# Engineering an antibody Fv against a Leptospira leucine-rich repeat protein

The antibody Fv covered a row of strands and adjoining loops on a leucine-rich repeat protein from *Leptospira kirschneri*. On this surface, acidic and basic side chains lay among hydrophobic ones.

Target sequence: MTRIPNIRSLDGLSLCSSLLDLRVDSCKKIISLNGIENCIALNILSMIGLKLESLEPIRNLKRLEYVVFAGGTRISNRVDVLYNLPLLRELIVPKHAHLDLSRFPEGCNVRVVN

Starting Fv: VH: EVQLVESGGGLVQPKGSLKLSCAASGFSFGYRLMNWVRQAPGKGLEWVARIYSKMFESVTYYADSVKDRFTISRDDSQSMLYLQMNNLKTEDTAMYYCVRSSSRYWGQGTSVTVSS VL: DIQMTQSPASLSASVGETVTITCRASGNIKGWLAWFQQKQGKSPQLLVYNTNYLADGVPSRFSGSGSGTQYSLKINSLQPEDFGSYYCQHVGRSSDTFGGGTKLEIK

Co-folded model of the target and the binder:
């Protein structure tokens, strides 16, 4: 999975407990990650060119290993949930998120992009 | 389901070379950092090398014991991880494991014996 | 590089006993420590990651704890299938370090 054009949120994913890989590209209408919290097996999350209100819905996705917020993606609130993802190894975030990189374990490779 | 299958091990003389391969399946290989880990007979585990994903420029790191002799590489189009081992020494004798990121998935290993 | 000192190197215990294995890091590793079990002739299997998260399928009699430089794996009510070798691992950006291992023998 896949591109999800023309939706405001990820509510349709509420039953996707076995989903491993979610990549959302150029879905300009998405403003909420609600529904993603049920994707408890998720390893890969890539969000390109989105305007996200909050990262709170990913707080308990403890299997995330690879997370990308790039391509002009903006995140309004709750970027701090990223500090507590226990398997996170590769992270790309926009500069405006103002994350404190010292809060990530040495094993988490973080890249900051414009 | 995740599978990692190593190959390319064998008997080689000191100062020789071998290239190990790891065929990966059941996951998005190009989105994962990968490692080689080895275990000498009767000894503990030793990390050998790491290669990051393409989005992290496939940056590589090596244990001091193998630096400048071993080269880790990947072919994301074929879902393959490699370890080129040059100028082999008897202390490189070990089982070599292909290991995916968080160390949750290990191959079964391929045996390398360096002996005159 | 972080150095990991694992103790004890070997351990014998009876079925039903509780055992504890420890790892000390040469610097603060912020809880990024894993524990592995290895049966003879087999690949290592992940038991615990990030200090105290149990891997899928691992019995609840296993638990991890620690912070900073001191970490432990505890096995409650030891079972016959628990014998084998145990390793801790620190995961870094540029290198990983395993502890020296603990051979657990059941009497």
């Amino acid at each position: 999975m896949t591109r999800i054009p023309n939706i405001r949120s990820l509510d349709g994913l509420s039953l996707c407990s076995s989903l491993l890989d979610l990549r959302v590209d150029s879905c300009k209408k998405i403003i909420s990650l609600n529904g993603i919290e049920n994707c408890i097996a998720l390893n890969i999350l890539s969000m390109i060119g989105l305007k996200l209100e909050s990262l709170e819905p990913i707080r308990n996705l403890k299997r995330l290993e690879y997370v990308v917020f790039a391509g002009g993606t903006r995140i309004s609130n709750r970027v701090d949930v990223l500090y507590n993802l226990p398997l996170l190894r590769e992270l790309i975030v926009p500069k405006h998120a103002h994350l404190d990189l010292s809060r990530f374990p040495e094993g988490c490779n973080v890249r900051v992009v414009n | 389901e995740v599978q990692l299958v190593e190959s390319g091990g064998g008997l080689v003389q000191p100062k020789g070379s071998l290239k190990l391969s790891c065929a990966a399946s059941g996951f998005s290989f190009g989105y994962r950092l990968m490692n080689w880990v080895r275990q000498a007979p009767g000894k503990g585990l030793e990390w050998v090398a790491r290669i990051y994903s393409k989005m992290f420029e496939s940056v590589t790191y090596y244990a001091d014991s193998v630096k400048d002799r071993f080269t880790i590489s990947r072919d994301d189009s074929q879902s393959m991880l490699y370890l080129q081992m040059n100028n082999l020494k008897t202390e490189d004798t070990a089982m070599y494991y292909c290991v995916r990121s968080s160390s949750r998935y290990w191959g079964q290993g391929t045996s390398v014996t360096v002996s005159s | 590089d972080i150095q990991m000192t694992q103790s004890p190197a070997s351990l014998s215990a009876s079925v039903g006993e509780t055992v504890t294995i420890t790892c000390r890091a040469s610097g603060n590793i912020k809880g990024w420590l894993a524990w592995f079990q290895q049966k003879q002739g087999k690949s290592p299997q992940l038991l615990v990651y990030n200090t105290n998260y149990l891997a899928d399928g691992v019995p609840s009699r296993f638990s991890g704890s620690g912070s900073g430089t001191q970490y432990s794996l505890k096995i409650n009510s030891l079972q016959p299938e628990d014998f084998g070798s145990y390793y801790c691992q620190h995961v870094g950006r540029s290198s990983d370090t395993f502890g020296g291992g603990t051979k657990l023998e059941i009497k």

Residues are numbered sequentially along each chain, and those not labelled heavy-chain or light-chain belong to the target. All structures and binding effects were computed rather than measured.

## Heavy-chain S102D

Heavy-chain Ser102, in CDR-H3, hydrogen-bonded to Glu65. After its replacement with aspartate, predicted affinity fell far below that of the starting design. No reliable binding arrangement emerged, probably because a hydrogen-bond donor had become a negative charge facing another.

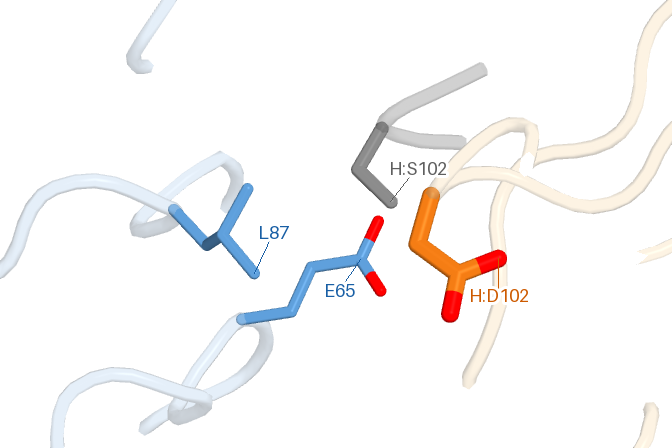
Heavy-chain S102D near Glu65 and Leu87, with the old side chain gray, the new one orange and target residues blue. These views use one predicted model apiece and draw its polar contacts as dashes; the text counts only contacts that most of the models share.

## Light-chain R93K

Light-chain Arg93, in CDR-L3, touched Glu106 and Asn109 and made a backbone-to-backbone hydrogen bond with Glu106. Variant R93K behaved as an improved binder in the predictions and became the best design so far. Lysine kept the backbone bond and the Asn109 contact but lost the packing against Glu106, while heavy-chain Arg104 lost its salt bridge with Glu65. These changes did not explain the gain.

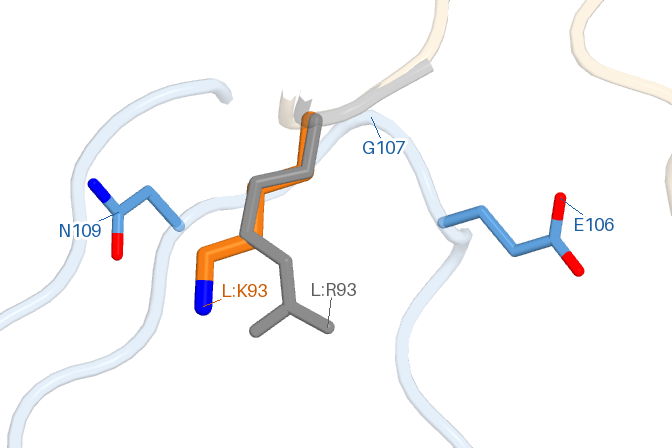
Light-chain R93K beside Glu106, Gly107 and Asn109.

## Heavy-chain S28W and light-chain Y49H

Heavy-chain Ser28, in CDR-H1, hydrogen-bonded to Asp21, and light-chain Tyr49, a framework residue, rested against Pro86 and Leu87. Relative to the best design so far, predicted binding deteriorated sharply, and the complex could not be modelled with confidence. Tryptophan may have crowded a small polar site, or histidine may have covered the hydrophobic loop less well.

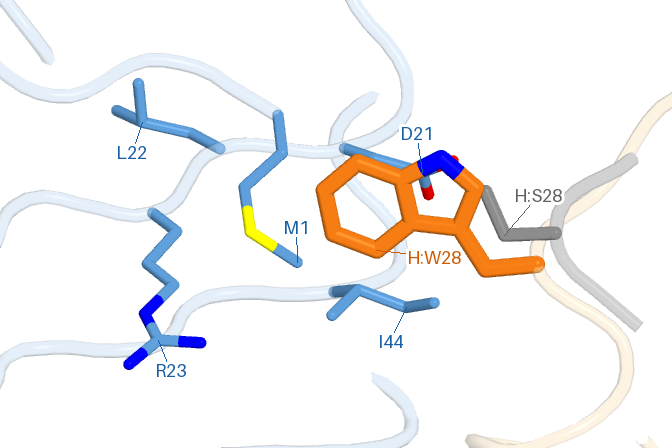
Heavy-chain S28W near Asp21, Arg23 and Ile44.

## Heavy-chain F56E and light-chain G92L

Heavy-chain Phe56, in CDR-H2, lay against Tyr66, Glu90, Leu91, Ile92, Asn109 and Arg111. Light-chain Gly92, in CDR-L3, only grazed Arg89, Glu106 and Gly107. Against the best design so far, this variant lost heavily on predicted affinity and had no dependable placement. A carboxylate probably suited the partly hydrophobic patch beside Glu90 poorly, although the leucine may also have contributed.

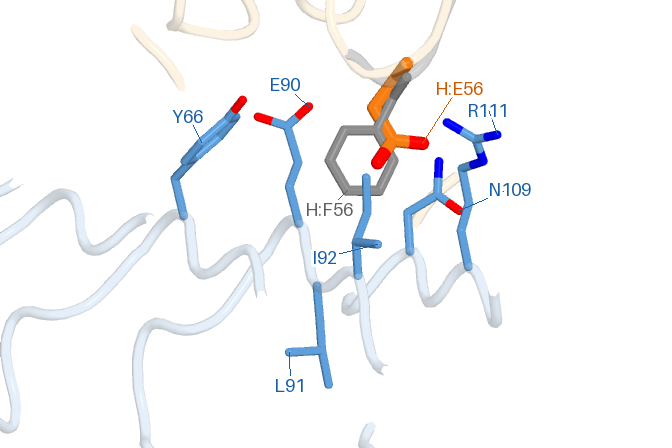
Heavy-chain F56E, laid onto the earlier design's pose, near Glu90, Ile92 and Arg111.

## Heavy-chain F56K and S101D

Here lysine replaced the broadly packed heavy-chain Phe56, and aspartate replaced heavy-chain Ser101, which hydrogen-bonded to Glu65 and, through its backbone, to Arg89. The variant was predicted to bind far more weakly than the best design so far. Its position on the target was uncertain. Either the loss of the ring or an acid facing Glu65 could have been responsible.

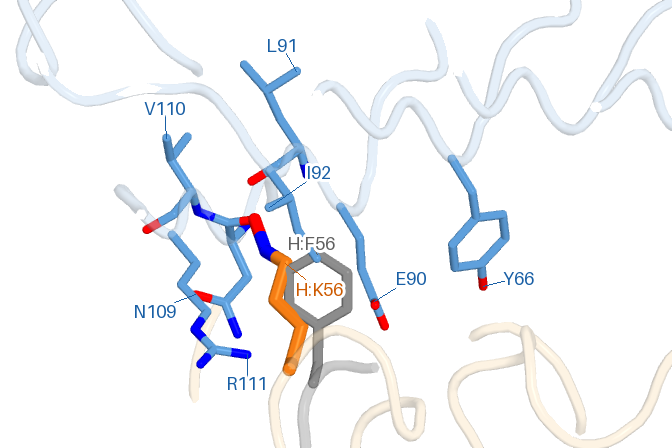
Heavy-chain F56K near Tyr66, Glu90, Ile92 and Arg111.

## Heavy-chain F56L

Leucine alone replaced heavy-chain Phe56 on the patch stretching from Tyr66 to Arg111. The computed outlook for binding was worse than for the best design so far. Leucine still reached Glu90, Ile92, Asn109 and Arg111, but not Tyr66 or Leu91. This suggested that the ring's breadth mattered as well as its hydrophobicity.

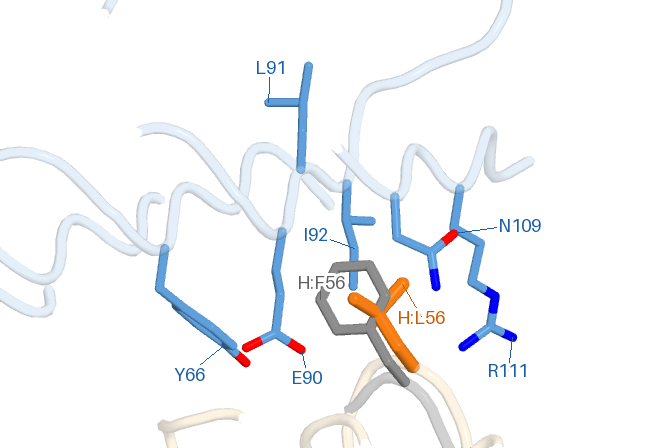
Heavy-chain F56L among Tyr66, Leu91, Ile92 and Arg111.

## Light-chain W32F and K93T

Light-chain Trp32, in CDR-L1, contacted Arg89, Pro105 and Gly107, while light-chain Lys93 bonded to the Glu106 backbone and touched Asn109. Predicted affinity dropped steeply from that of the best design so far, with no convincing complex. Both replacements were smaller and may have left these loops poorly covered.

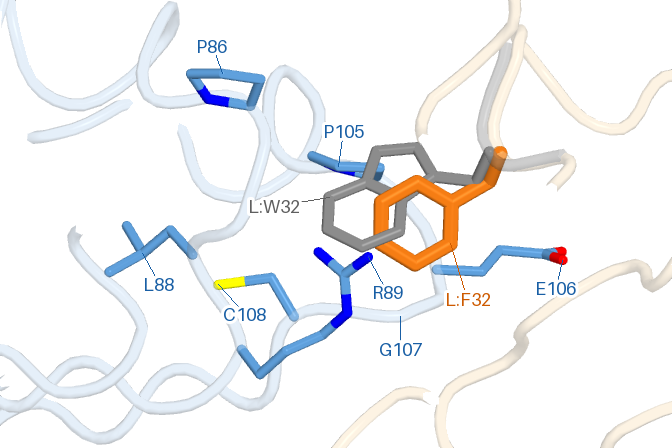
Light-chain W32F near Arg89, Pro105 and Gly107.

## Heavy-chain L33N and Y52K

Heavy-chain Leu33, in CDR-H1, lay against Arg89 and Glu90 and hydrogen-bonded to the latter through its backbone. Heavy-chain Tyr52, in CDR-H2, touched Glu90 and Asn109. The variant was modelled as a severely compromised binder beside the best design so far, without a trustworthy arrangement. Polar replacements probably removed useful packing around Glu90, though their effects could not be separated.

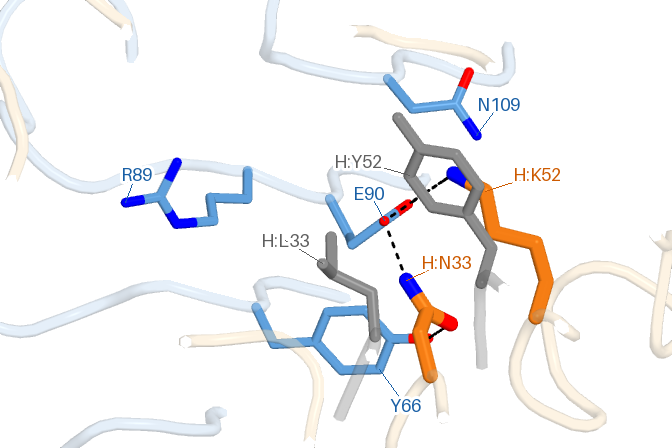
Heavy-chain L33N and Y52K near Arg89, Glu90 and Asn109.

## Light-chain Y53L and A55E

In CDR-L2, light-chain Tyr53 rested against Pro86, whereas light-chain Ala55 had no consistent target contact. Relative to the best design so far, predicted binding improved, and both replacements were carried forward.

Leucine kept the Pro86 contact, and the glutamate found no steady partner. Heavy-chain Tyr52 gained a hydrogen bond to the Gly107 backbone, heavy-chain Ser102 reached Leu87, and heavy-chain Arg50 no longer sat close to the like-charged Arg89. Heavy-chain Ser101 lost its backbone bond to Arg89. The benefit may therefore have been indirect.

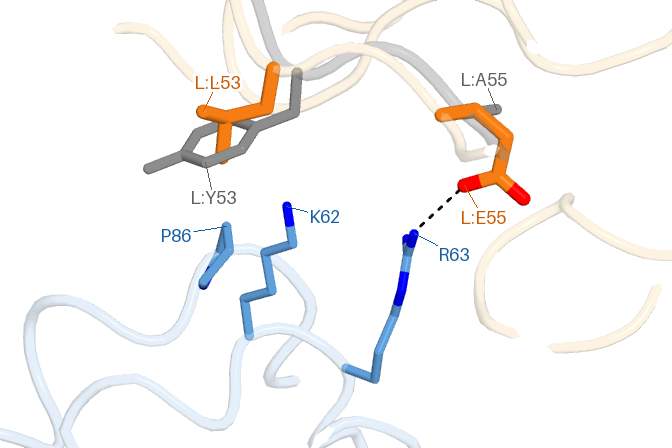
Light-chain Y53L and A55E with Lys62, Arg63 and Pro86.

## Heavy-chain R32I and light-chain G92T

Heavy-chain Arg32, in CDR-H1, touched Asn43 and Ile44 and formed a salt bridge with Glu65. Light-chain Gly92 merely brushed Glu106 and Gly107. This variant won on predicted affinity against the best design so far and took its place.

Isoleucine kept only the Ile44 contact, and threonine now packed against Glu106. Heavy-chain Tyr52 lost its Gly107 bond, and heavy-chain Phe56 its Tyr66 contact. A hydrophobic partner for Ile44, added surface against Glu106, or both may have outweighed the losses.

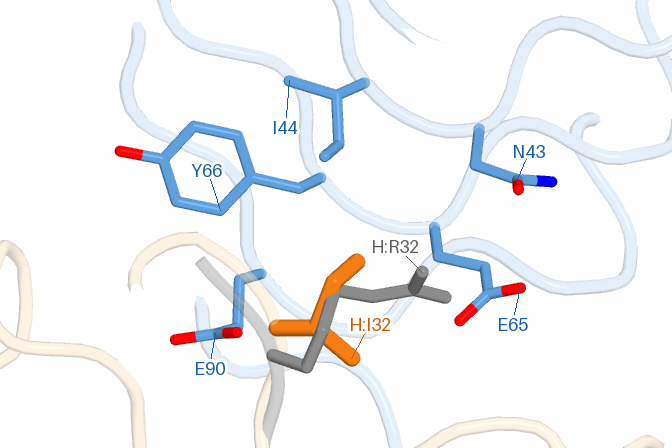
Heavy-chain R32I near Asn43, Ile44 and Glu65.

## Heavy-chain Y31N and L33Y

Heavy-chain Tyr31, in CDR-H1, hydrogen-bonded to Arg23 and lay against Arg23, Ile44 and Tyr66, while heavy-chain Leu33 covered Arg89 and Glu90. The variant was predicted to bind about as strongly as the best design so far and was not adopted. Asparagine touched only Tyr66, forming a hydrogen bond, and tyrosine preserved the leucine's contacts. New contacts, including heavy-chain Phe27 against Ile44, may have compensated.

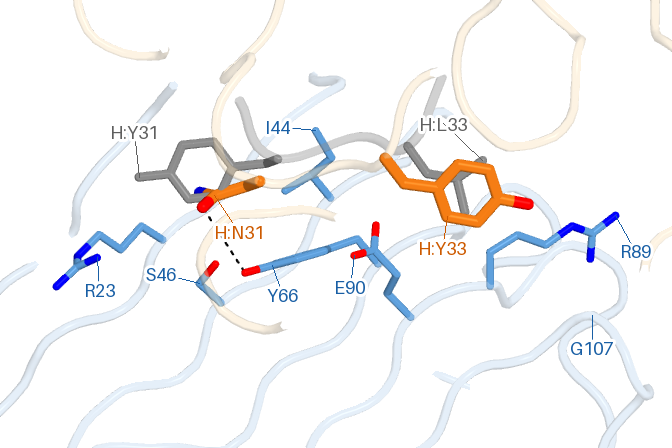
Heavy-chain Y31N and L33Y with Arg23, Tyr66, Arg89 and Glu90.

## Heavy-chain I32S and L33E

Heavy-chain Ile32 contacted Ile44, and heavy-chain Leu33 contacted Arg89 and Glu90. The predicted binding outlook was far poorer than for the best design so far. Both new side chains made only marginal contact, the backbone bond to Glu90 disappeared, and heavy-chain Ser102 lost Glu65 and Leu87. Reduced hydrophobic packing and repulsion from Glu90 were plausible causes.

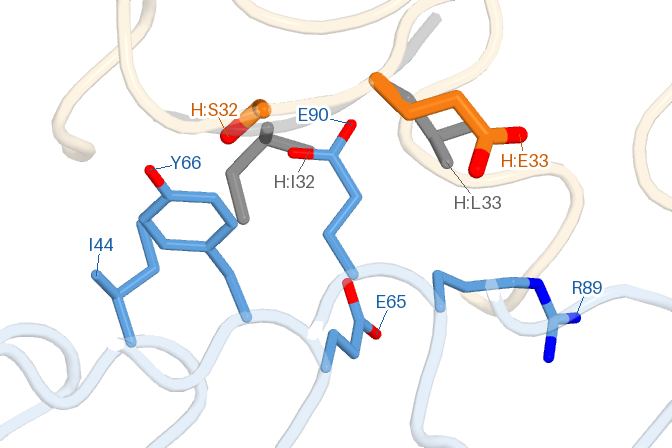
Heavy-chain L33E and I32S near Ile44, Arg89 and Glu90.

## Light-chain V91T

Light-chain Val91, in CDR-L3, formed a backbone-to-backbone hydrogen bond with Gly107. With threonine there, predicted affinity stayed near that of the best design so far, which was retained. The bond survived, probably because it needed only the backbone and the two side chains have similar shapes.

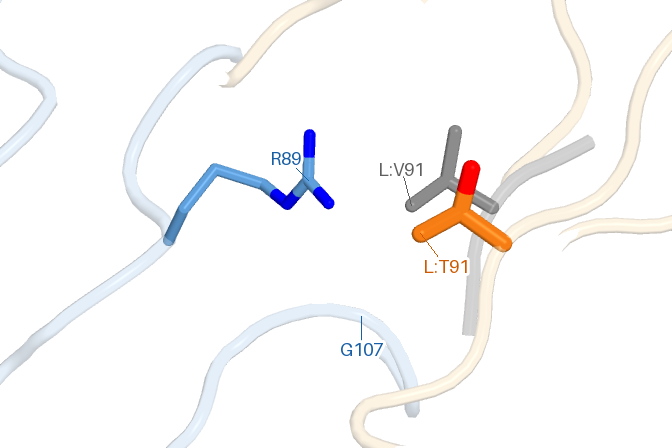
Light-chain V91T beside Arg89 and Gly107.

## Light-chain H90Y and D96I

In CDR-L3, light-chain His90 only skimmed Glu106, and light-chain Asp96 made no lasting target contact. The variant behaved in the predictions as roughly equivalent to the best design so far and was set aside. Neither new residue engaged the target further, which probably explained the tie.

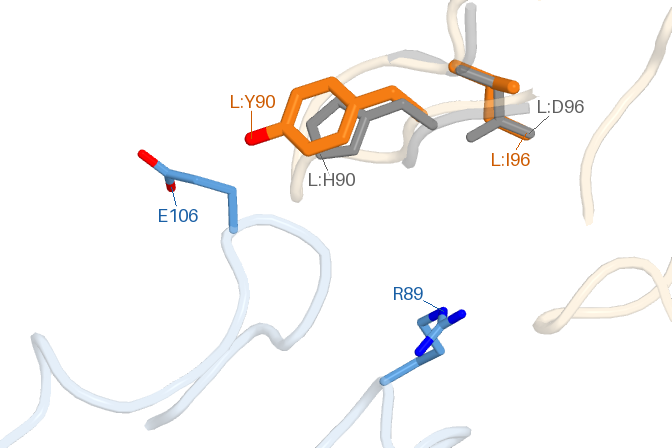
Light-chain H90Y and D96I with Arg89 and Glu106.

## Heavy-chain S53D and F56H

Heavy-chain Ser53, in CDR-H2, hydrogen-bonded to Glu90 through both side chain and backbone. Heavy-chain Phe56 covered Glu90, Leu91, Ile92, Asn109 and Arg111. Relative to the best design so far, predicted binding deteriorated greatly.

Aspartate touched Tyr66 but lost both bonds and brought its negative charge close to Glu90. Histidine bonded to the Asn109 backbone but lost Leu91 and Arg111. Repulsion and reduced packing may both have contributed.

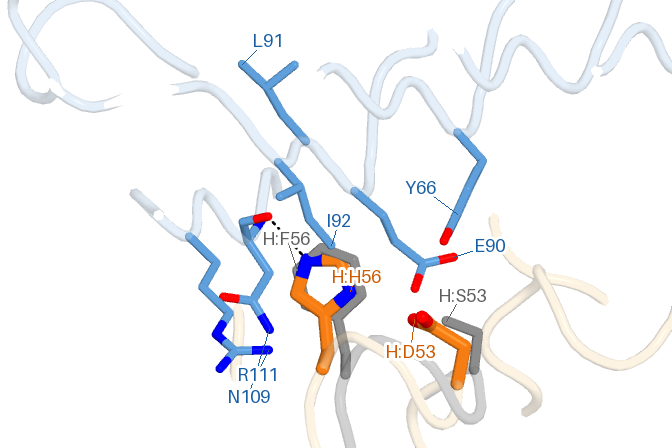
Heavy-chain F56H and S53D near Tyr66, Glu90, Ile92 and Asn109.

## What this target wants from a binder

The best design overall carried heavy-chain R32I and light-chain Y53L, A55E, G92T and R93K. It was predicted to bind far better than the starting Fv, with a confidently modelled interface.

Final Fv: VH: EVQLVESGGGLVQPKGSLKLSCAASGFSFGYILMNWVRQAPGKGLEWVARIYSKMFESVTYYADSVKDRFTISRDDSQSMLYLQMNNLKTEDTAMYYCVRSSSRYWGQGTSVTVSS VL: DIQMTQSPASLSASVGETVTITCRASGNIKGWLAWFQQKQGKSPQLLVYNTNLLEDGVPSRFSGSGSGTQYSLKINSLQPEDFGSYYCQHVTKSSDTFGGGTKLEIK

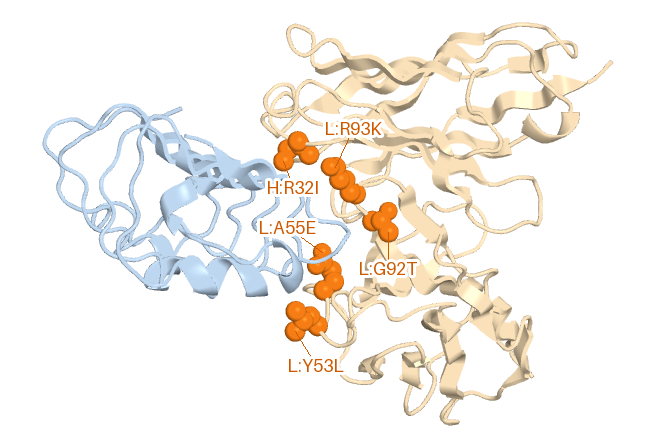
The final complex, with the target pale blue, the binder pale orange and side chains that differ from the start as orange spheres.

The predictions favored a broad hydrophobic ring at heavy-chain position 56, over Leu91 and Ile92, where even leucine fell short. Heavy-chain positions 32 and 33 appeared to suit hydrophobic packing, with isoleucine against Ile44 and leucine or tyrosine against Arg89 and Glu90.

Glu65 and Glu90 were best served by hydrogen-bond donors, the serines at heavy-chain positions 53, 101 and 102. Aspartate there appeared only in much poorer variants, although it was tested alone only at position 102.

The preferred light chain covered Pro86, Leu87 and Pro105 with its Trp32, Tyr49 and Leu53. It met Glu106 and Gly107 with backbone bonds and packing from positions 91 to 93, where lysine at 93 outperformed arginine. Overall, the predictions favored preserving this coverage, and avoiding both smaller or charged replacements for the central phenylalanine and acids facing Glu65 or Glu90.